# A nanobody interface on the S23 ribosomal protein

## The two chains and the site

The target is the S23 ribosomal protein from the Parcubacteria group, possibly a single domain of it: MAYFHQDLTQAKWNALPKDKQILNVASELLRARNSLAHGYDDNFHNSMDRALELIDLSLNDRQQWLGGSLKELLRFREYLAGFYQARKPADDFSKLIENFLLFHPQSSLVRL

The binder is a nanobody, whose starting sequence is: QVQLQESGGGLVQAGGSLRLSCAASGRTSSINTVGWFRKAPGKEREFVAAILWEIGSTYYADSVKGRFAFSRDNAKNTVYLQMNSLKPEDTAVYYCVAETAVSSNDEDPKVYKYWGQGTQVTVSS

Structure prediction before any mutation:
Amino acid sequence: MAYFHQDLTQAKWNALPKDKQILNVASELLRARNSLAHGYDDNFHNSMDRALELIDLSLNDRQQWLGGSLKELLRFREYLAGFYQARKPADDFSKLIENFLLFHPQSSLVRL
Amino acid sequence: QVQLQESGGGLVQAGGSLRLSCAASGRTSSINTVGWFRKAPGKEREFVAAILWEIGSTYYADSVKGRFAFSRDNAKNTVYLQMNSLKPEDTAVYYCVAETAVSSNDEDPKVYKYWGQGTQVTVSS
């Protein structure tokens, strides 16, 4: 059972196609970005906790995240942690979201 | 195309509870986010709650956290807003809303393409 996404199990997450997993992670990252008007505060960290939980569910989806895409998602997770720890400039967060969306084949489903 | 139909509004005394329902029909597989907004006389539309359609994760305005619970019944394409510990300031027309795109500001009413007709909630003191 996921902690921040109550009733979300690994099995339910794995049943989503990879592109849907990406869109749900993007939703949490966009909420985190909207919170940045107040800096690295509790609202930002809550949205980041939610995003990291979904990314970890995807990292455990061994059927859909394989080889190069798995390695890239792991690298993304490490980069994201830098913002969580406030080690990176807040202005770079939009670039982070744009880089994440490169996993998705249809960017028109996301409005930045 | 998505159609939304609200129900469950009414009159209740302060401290009471109501459950709003919203039935979605049409291209429901295309929905990304469903939400509730409310409009009180003389006020702008206010974000109440949102749910990620596919995974059931919920988000709340600070003014309703701990009192309202948003949920989805996947089998019926229906979402529910359980409203507890109601206050006179919760009095408003409540609108069910849906959007098919992921948006940078899903608390902004302008990002939602599909709107229900609204259901009146009145909380007496």

Residues are numbered sequentially along each chain, not by an antibody scheme. The target site is mostly helical, with leucines set among charged residues such as Lys20, Glu28 and Arg31, and it extends onto the loop near the chain's end, around Val110. In the starting design, CDR2 and CDR3 of the binder supply the main contacts. Each effect below is read from a prediction model's score for the interface; the structures are modelled too, and no experiment has confirmed either.

## CDR2 residues 54 and 55, and the CDR3 loop

The first design combines Glu54Gly in CDR2 with Ser103Leu in CDR3. Predicted binding is reduced, so the starting sequence remains the working design. Glu54 packs against the target's Leu16 and Lys20 and forms a salt bridge with Lys20, whereas Ser103 makes only slight contact with the target. Glycine has no side chain to replace that salt bridge, which may contribute, but the two mutations are not separated.

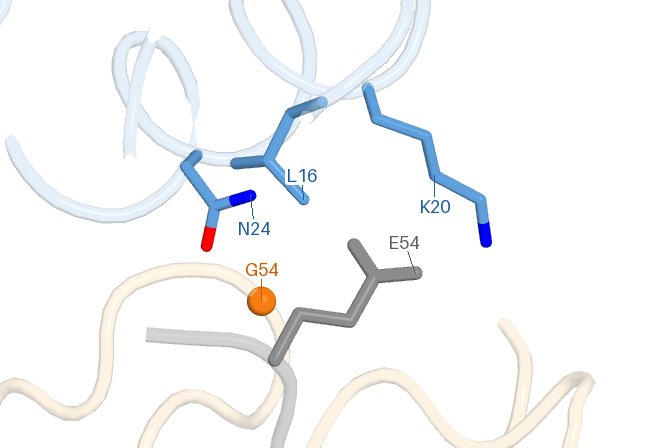
Close-up of Glu54Gly laid onto the earlier design's pose, with the old side chain gray, the new one orange and the target's Leu16, Lys20 and Asn24 blue. In every panel, a dashed line is a polar contact in that particular model; the discussion ignores those that don't recur across predictions.

The next design carries Ile55Trp and Ser104Gln. The combination is predicted to be strongly harmful and is not kept. Ile55 of CDR2 packs against the target's Leu8, Trp13, Asn24 and Leu54, while Ser104 of CDR3 pairs through its backbone with Arg111. Tryptophan is much larger than isoleucine and may not fit the same surroundings. No reliable placement is predicted for either new residue, and their shares of the loss are unknown.

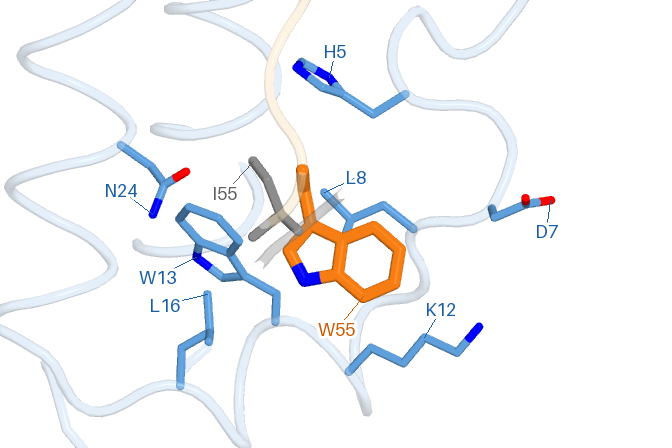
Close-up of Ile55Trp with the target's Leu8, Trp13, Leu16 and Asn24 among the residues drawn.

Glu54Trp and Val102Met are then made together. Predicted binding is greatly reduced, and the working design stands. Besides the Glu54 contacts already described, the exchange affects Val102 of CDR3, which packs against the target's Leu23, Ser27 and Val110 and pairs by backbone with Leu109 and Arg111. Tryptophan carries no charge to answer Lys20, a possible part of the loss; the effect of methionine cannot be isolated.

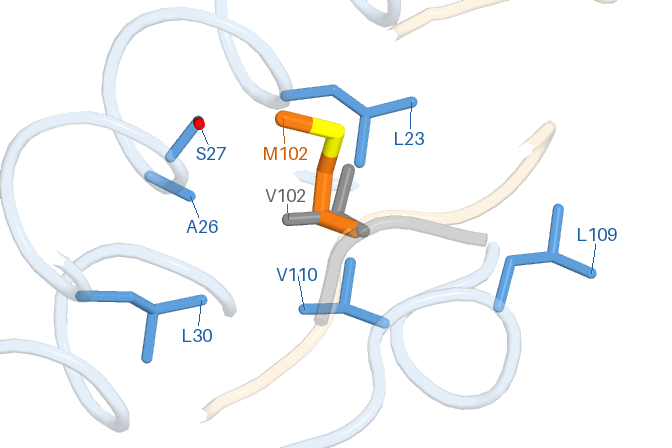
Close-up of Val102Met with the target's Leu23, Ser27, Leu30, Leu109 and Val110 among the residues drawn.

Ser104Phe is tested alone. It is predicted to be harmful, and serine is retained. The only contact listed for Ser104 is its backbone pairing with the target's Arg111, and the model gives no dependable position for phenylalanine. The contacts do not explain this result.

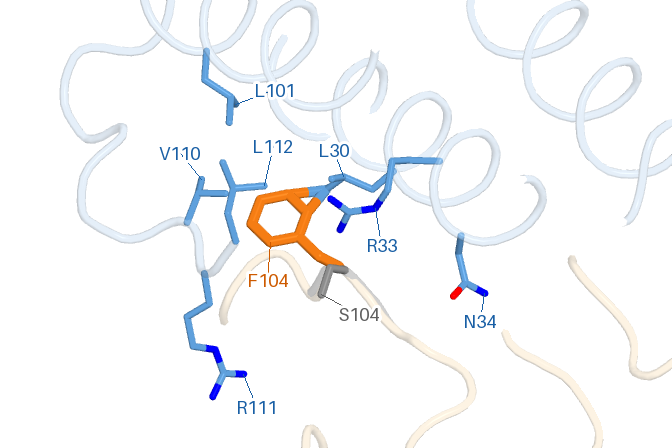
Close-up of Ser104Phe with the target's Leu30, Arg33, Leu101 and Arg111 among the residues drawn.

Asp106Glu, also a single mutation, comes next. Predicted binding is reduced, and Asp106 stays. This CDR3 aspartate forms a salt bridge with the target's Arg31. Glutamate keeps the negative charge but is longer, so side-chain length may matter here, although its predicted placement is uncertain.

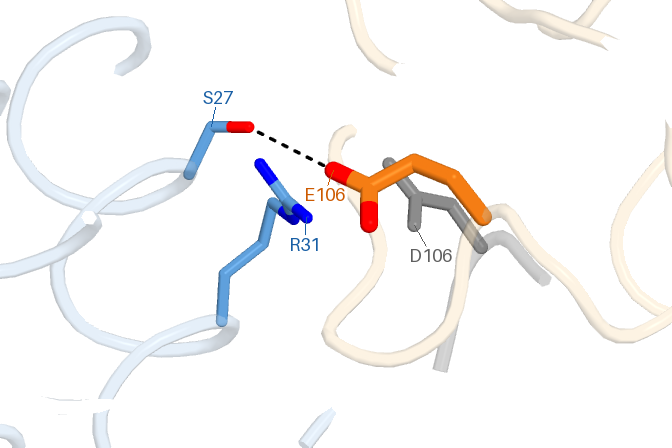
Close-up of Asp106Glu with the target's Ser27 and Arg31.

## From the middle of CDR2 to the acidic end of CDR3

Ser57Glu changes the middle of CDR2. Predicted binding is essentially unchanged, and the mutation is not carried forward. Ser57 hydrogen-bonds to the target's His5; Glu57 instead packs against Leu23. The pose shifts, and the binder's Glu54 gains a hydrogen bond to Asn34. These exchanges may roughly offset one another.

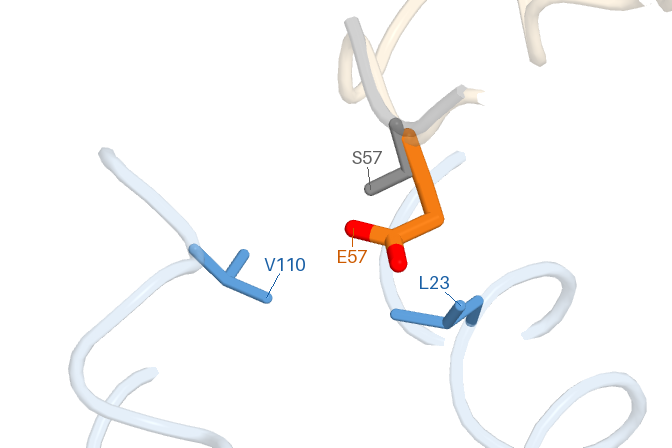
Close-up of Ser57Glu, the old binder laid onto the new pose, with the target's Leu23 and Val110.

Thr33Asn in CDR1 is paired with Glu107Leu in CDR3. Predicted binding is improved, and both mutations enter the working design. Neither explains the gain directly: residue 33 has no steady target contact before or after, and residue 107 merely moves from slight contact with Arg31 to slight contact with Asn34. The pose shifts, however, and the binder's Leu52 now packs against the target's Glu28 and Arg31, while Ser57 hydrogen-bonds to Glu28. Which mutation matters is unresolved.

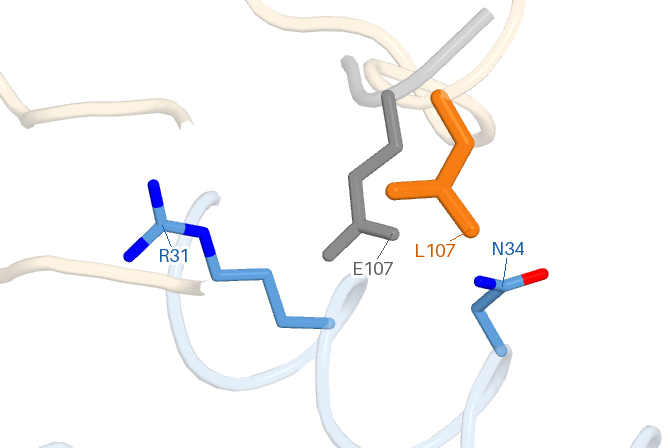
Close-up of Glu107Leu with the target's Arg31 and Asn34.

Glu54Asp is made alone in this new background. It is predicted to be helpful and is carried forward. In the shifted pose, Glu54 packs against the target's Leu16 but no longer shows its salt bridge. Asp54 keeps the packing, forms a salt bridge with Lys20 and adds a hydrogen bond to Asn24. The shorter acid appears to suit this spot better.

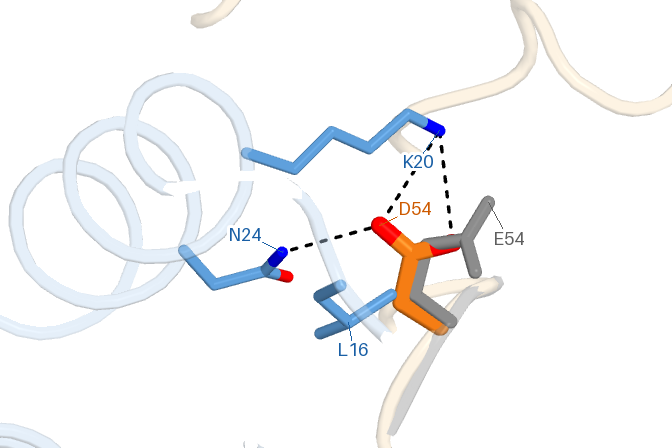
Close-up of Glu54Asp with the target's Leu16, Lys20 and Asn24.

## CDR1, the edge of CDR2 and the tip of CDR3

The following design joins Ser30Thr, Tyr59Lys, Ser104Trp and Leu107Glu. Together they are predicted to be helpful, and all are retained, with residue 107 returning to its original glutamate. The widest change is at 104: serine packs against the target's Leu112, pairs by backbone with Arg111 and uses its side chain to hydrogen-bond to the backbone of Arg111 and Leu112, whereas tryptophan packs against Leu30, Arg33, Ser94 and Glu98. Lys59 keeps Tyr59's packing against Arg31 but loses its contacts with Asn43 and Ser35. Thr30 and Glu107 touch the target only lightly. Elsewhere, the backbone of Ile31 gains a hydrogen bond to Lys20, and Val102 gains packing on Leu30 but loses its backbone pairing with Leu109. The large aromatic surface of Trp104 may help, though the gain belongs to the set.

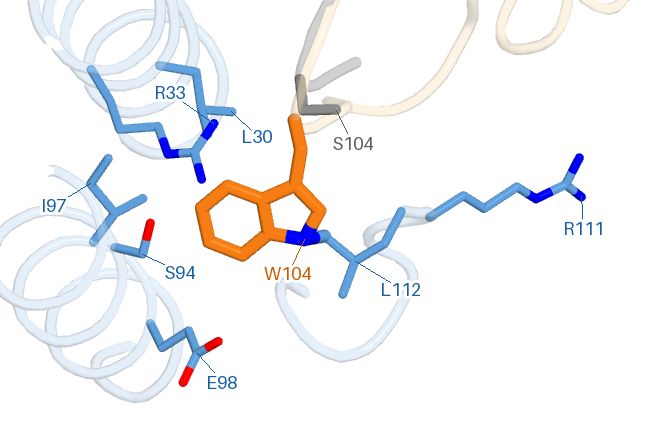
Close-up of Ser104Trp with the target's Leu30, Arg33, Ser94, Glu98 and Leu112 among the residues drawn.

Ile55Ala, Ser57Lys, Val102Phe and Ser103Arg are introduced together. Predicted binding is greatly reduced, and none is kept. Before the change, Ile55 packs against the target's His5, Leu8, Trp13, Asn24 and Leu54; Ser57 hydrogen-bonds to Glu28, Arg31 and Arg50; Val102 packs against Leu23 and Leu30; and Ser103 makes slight contact with Leu30. Alanine offers less hydrophobic surface than isoleucine, one plausible cost among several. The new residues have no trustworthy placement, so the loss cannot be divided.

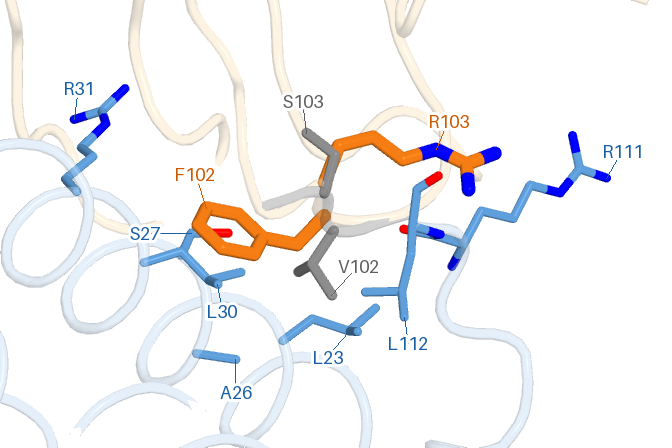
Close-up of Val102Phe and Ser103Arg laid onto the earlier design's pose, with the target's Leu23, Ser27, Leu30 and Arg111 among the residues drawn.

Ser103Asp is tried by itself. It is predicted to be harmful, so Ser103 remains. Asp103 actually gains packing and a salt bridge with the target's Arg111. The binder's Glu99 also forms a salt bridge with Arg111, and Val102 regains its backbone pairing with Leu109, while Trp104 loses its packing on Glu98. That mostly favorable list does not account for the poorer prediction.

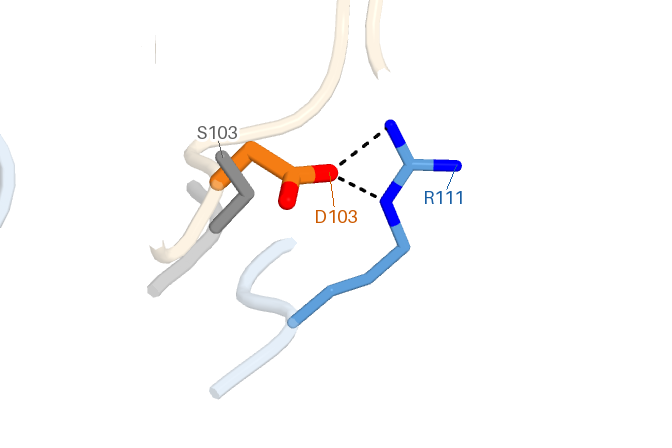
Close-up of Ser103Asp with the target's Arg111.

## Residue 57 and its neighbors in CDR2 and CDR3

Ser57Thr is combined with Ala101Lys in CDR3. Predicted binding is improved, and both become part of the working design. Thr57 keeps the hydrogen bond to the target's Glu28 and the backbone hydrogen bond to Arg31, loses the side-chain hydrogen bonds to Arg31 and Arg50, and gains packing on Glu28 and Arg50. Lys101 packs against Ser108 and Val110, where alanine makes only slight contact with Val110. Nearby, Glu99 packs against Val110 and Val102 pairs by backbone with Ser108; Asp54 loses its packing on Lys20. The longer side chain at 101 may help by reaching more of the target, but the contributions are not separated.

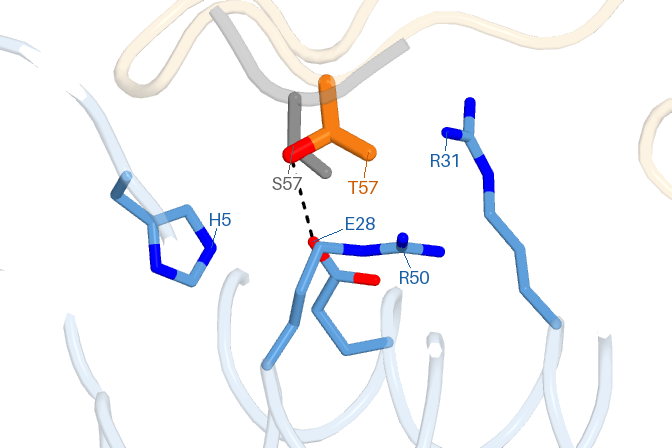
Close-up of Ser57Thr with the target's His5, Glu28, Arg31 and Arg50.

Ile51Leu, Thr57Val, Lys59His and Lys101Arg form the next design. The set is predicted to be strongly harmful and is set aside. The binder adopts a different pose. Val57 packs against the target's Leu23 and Val110 in place of threonine's contacts with Glu28, Arg31 and Arg50; His59 only grazes Lys20; Arg101 forms a salt bridge with Asp7; and Leu51 loses a slight contact with Arg31. Valine lacks the hydroxyl that threonine offers, which may matter, but the changes remain entangled.

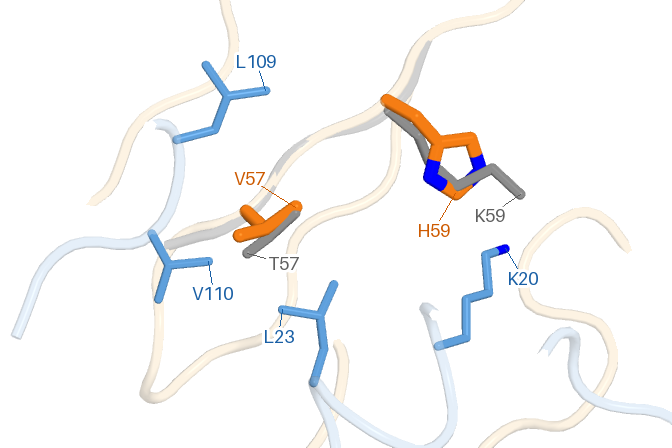
Close-up of Thr57Val and Lys59His, the old binder laid onto the new pose, with the target's Lys20, Leu23, Leu109 and Val110.

Asp54Glu and Thr57Ser are made together. Predicted binding falls sharply, and the working design keeps Asp54 and Thr57. The pose again differs: Glu54 packs against the target's Ser27, Leu30 and Arg31 and hydrogen-bonds to Asn34, giving up the contacts with Leu16, Lys20 and Asn24, while Ser57 makes only slight contact with Leu23. The extra length of glutamate may disfavor the original arrangement, although serine's share is unknown.

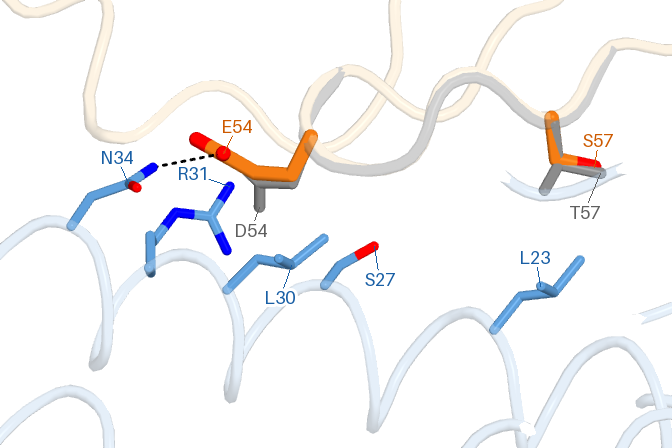
Close-up of Asp54Glu and Thr57Ser, the old binder laid onto the new pose, with the target's Leu23, Ser27, Leu30, Arg31 and Asn34.

## CDR1 beside Lys20, and the CDR2 and CDR3 anchors

Ile31Arg is a single mutation in CDR1. It is predicted to be strongly harmful, and isoleucine stays. The backbone of Ile31 hydrogen-bonds to the target's Lys20. Arginine brings a second positive charge near that lysine, a likely source of repulsion, though its position is not predicted with confidence.

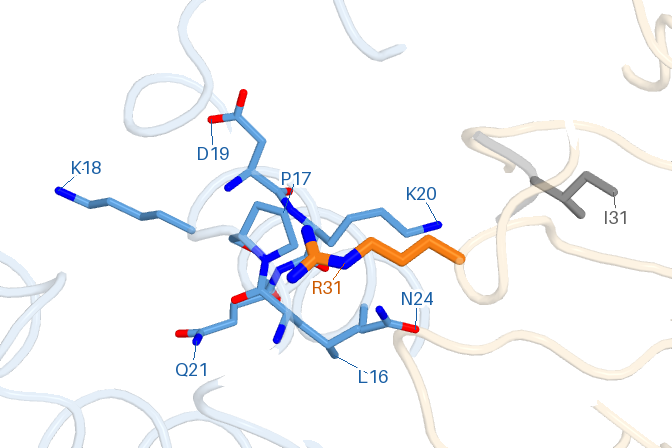
Close-up of Ile31Arg laid onto the earlier design's pose, with the target's Leu16, Lys18, Asp19, Lys20 and Asn24 among the residues drawn.

Asp54Gly is joined with Asn105Pro. Predicted binding is greatly reduced, and neither mutation is retained. Asp54 packs against the target's Leu16, forms a salt bridge with Lys20 and hydrogen-bonds to Asn24; Asn105 in CDR3 touches Asn34 only lightly. Glycine cannot supply the lost side-chain charge, but proline may also contribute, and the model settles on no clear arrangement.

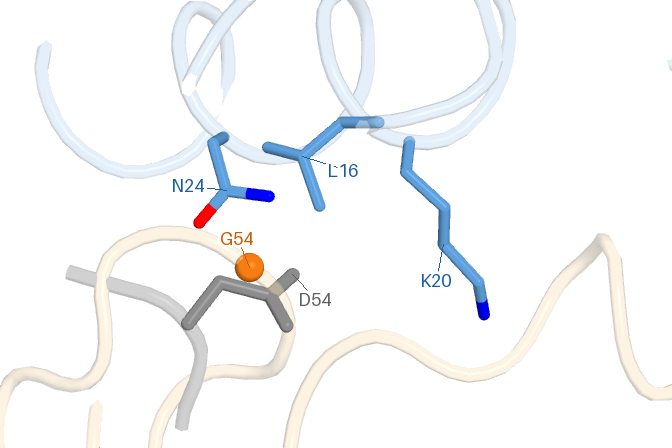
Close-up of Asp54Gly with the target's Leu16, Lys20 and Asn24.

Lys59Tyr and Trp104Asp are tested together. They are predicted to be strongly harmful, and Lys59 and Trp104 remain. Tyr59 keeps the packing on the target's Arg31 and adds a hydrogen bond to Glu28. Asp104 forms a salt bridge with Arg33 but gives up tryptophan's packing on Leu30, Arg33, Ser94, Ile97, Glu98 and Leu109, along with its backbone hydrogen bond to Asn34. The pose shifts, and Leu52 and Thr57 lose contacts with Glu28. Aspartate's small, polar side chain probably cannot replace the aromatic packing, though Lys59Tyr is not excluded as a cause.

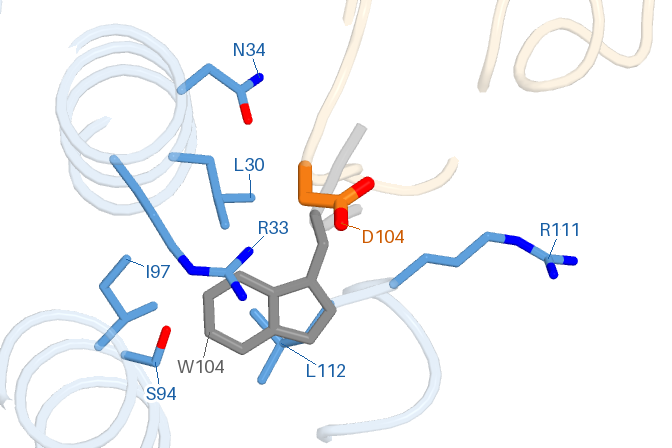
Close-up of Trp104Asp with the target's Leu30, Arg33, Asn34, Ser94 and Ile97 among the residues drawn.

Asp54Ile and Thr57Ala are combined in CDR2. Predicted binding is greatly reduced, and both are rejected. Asp54 holds its contacts with the target's Leu16, Lys20 and Asn24, and Thr57 its contacts with Glu28, Arg31 and Arg50. Both replacements are nonpolar and cannot make the side-chain polar contacts they displace, a plausible reason for the loss. Neither is placed with confidence.

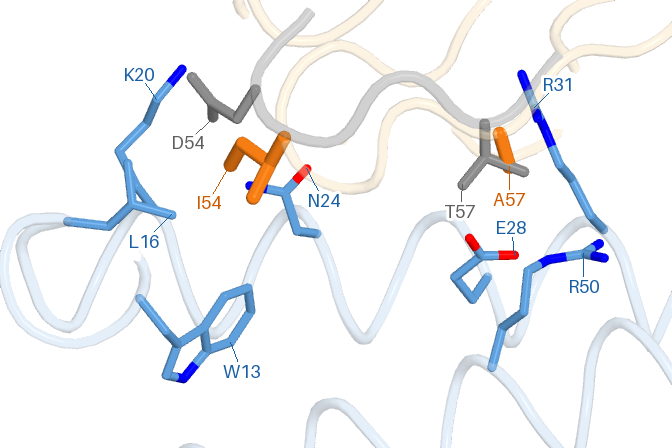
Close-up of Asp54Ile and Thr57Ala laid onto the earlier design's pose, with the target's Leu16, Lys20, Asn24, Glu28 and Arg50 among the residues drawn.

## The final complex

The best design overall is the one reached with Ser57Thr and Ala101Lys, and its predicted binding is far better than that of the starting design. It also carries Ser30Thr, Thr33Asn, Glu54Asp, Tyr59Lys and Ser104Trp: QVQLQESGGGLVQAGGSLRLSCAASGRTSTINNVGWFRKAPGKEREFVAAILWDIGTTKYADSVKGRFAFSRDNAKNTVYLQMNSLKPEDTAVYYCVAETKVSWNDEDPKVYKYWGQGTQVTVSS

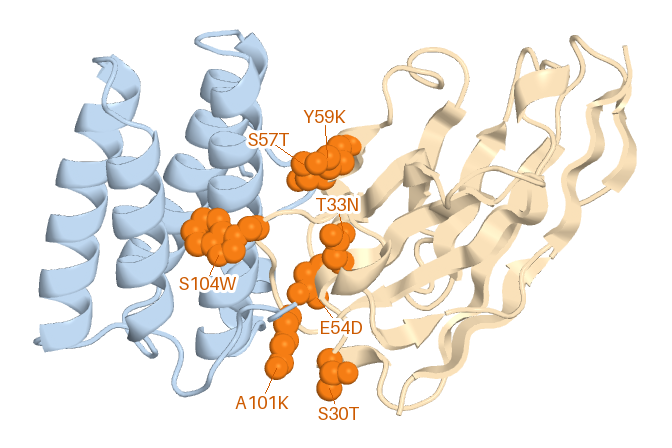
The whole final complex, with the target pale blue, the binder pale orange and the side chains that differ from the start shown as orange spheres.

## What this target wants from a binder

The predictions favor a short acid at CDR2 position 54, facing the target's Lys20 and Asn24. Aspartate improves on glutamate when tested alone, while glycine, tryptophan and isoleucine appear only in weaker combinations. Beside it, Ile55 supplies hydrophobic packing near Leu8, Trp13 and Leu54; designs with tryptophan or alanine there fare much worse, always with companion mutations.

At position 57, a small hydroxyl side chain suits the polar surroundings of Glu28, Arg31 and Arg50. Threonine belongs to the best design, but its advantage over serine is never isolated, and glutamate is neutral in the starting background. Lys59 is accepted near Arg31 despite the like charge, without proof that it helps.

In CDR3, Trp104 offers broad packing around Leu30, Arg33 and Ile97. This is not a general license for aromatics, since phenylalanine alone is harmful in the starting background. Val102 suits the leucines and Val110, and the designs with methionine or phenylalanine there are much weaker. Lys101 reaches Ser108 and Val110, and Asp106 pairs with Arg31 better than the longer glutamate does. Ser103 is best left alone: even an aspartate that gains a salt bridge is unfavorable.

In CDR1, Ile31 is worth keeping, and added positive charge near Lys20 is worth avoiding. Overall, the predictions favor acids of the right length opposite the target's basic residues, hydrophobic side chains over its leucines, and caution toward any substitution justified only by a new contact.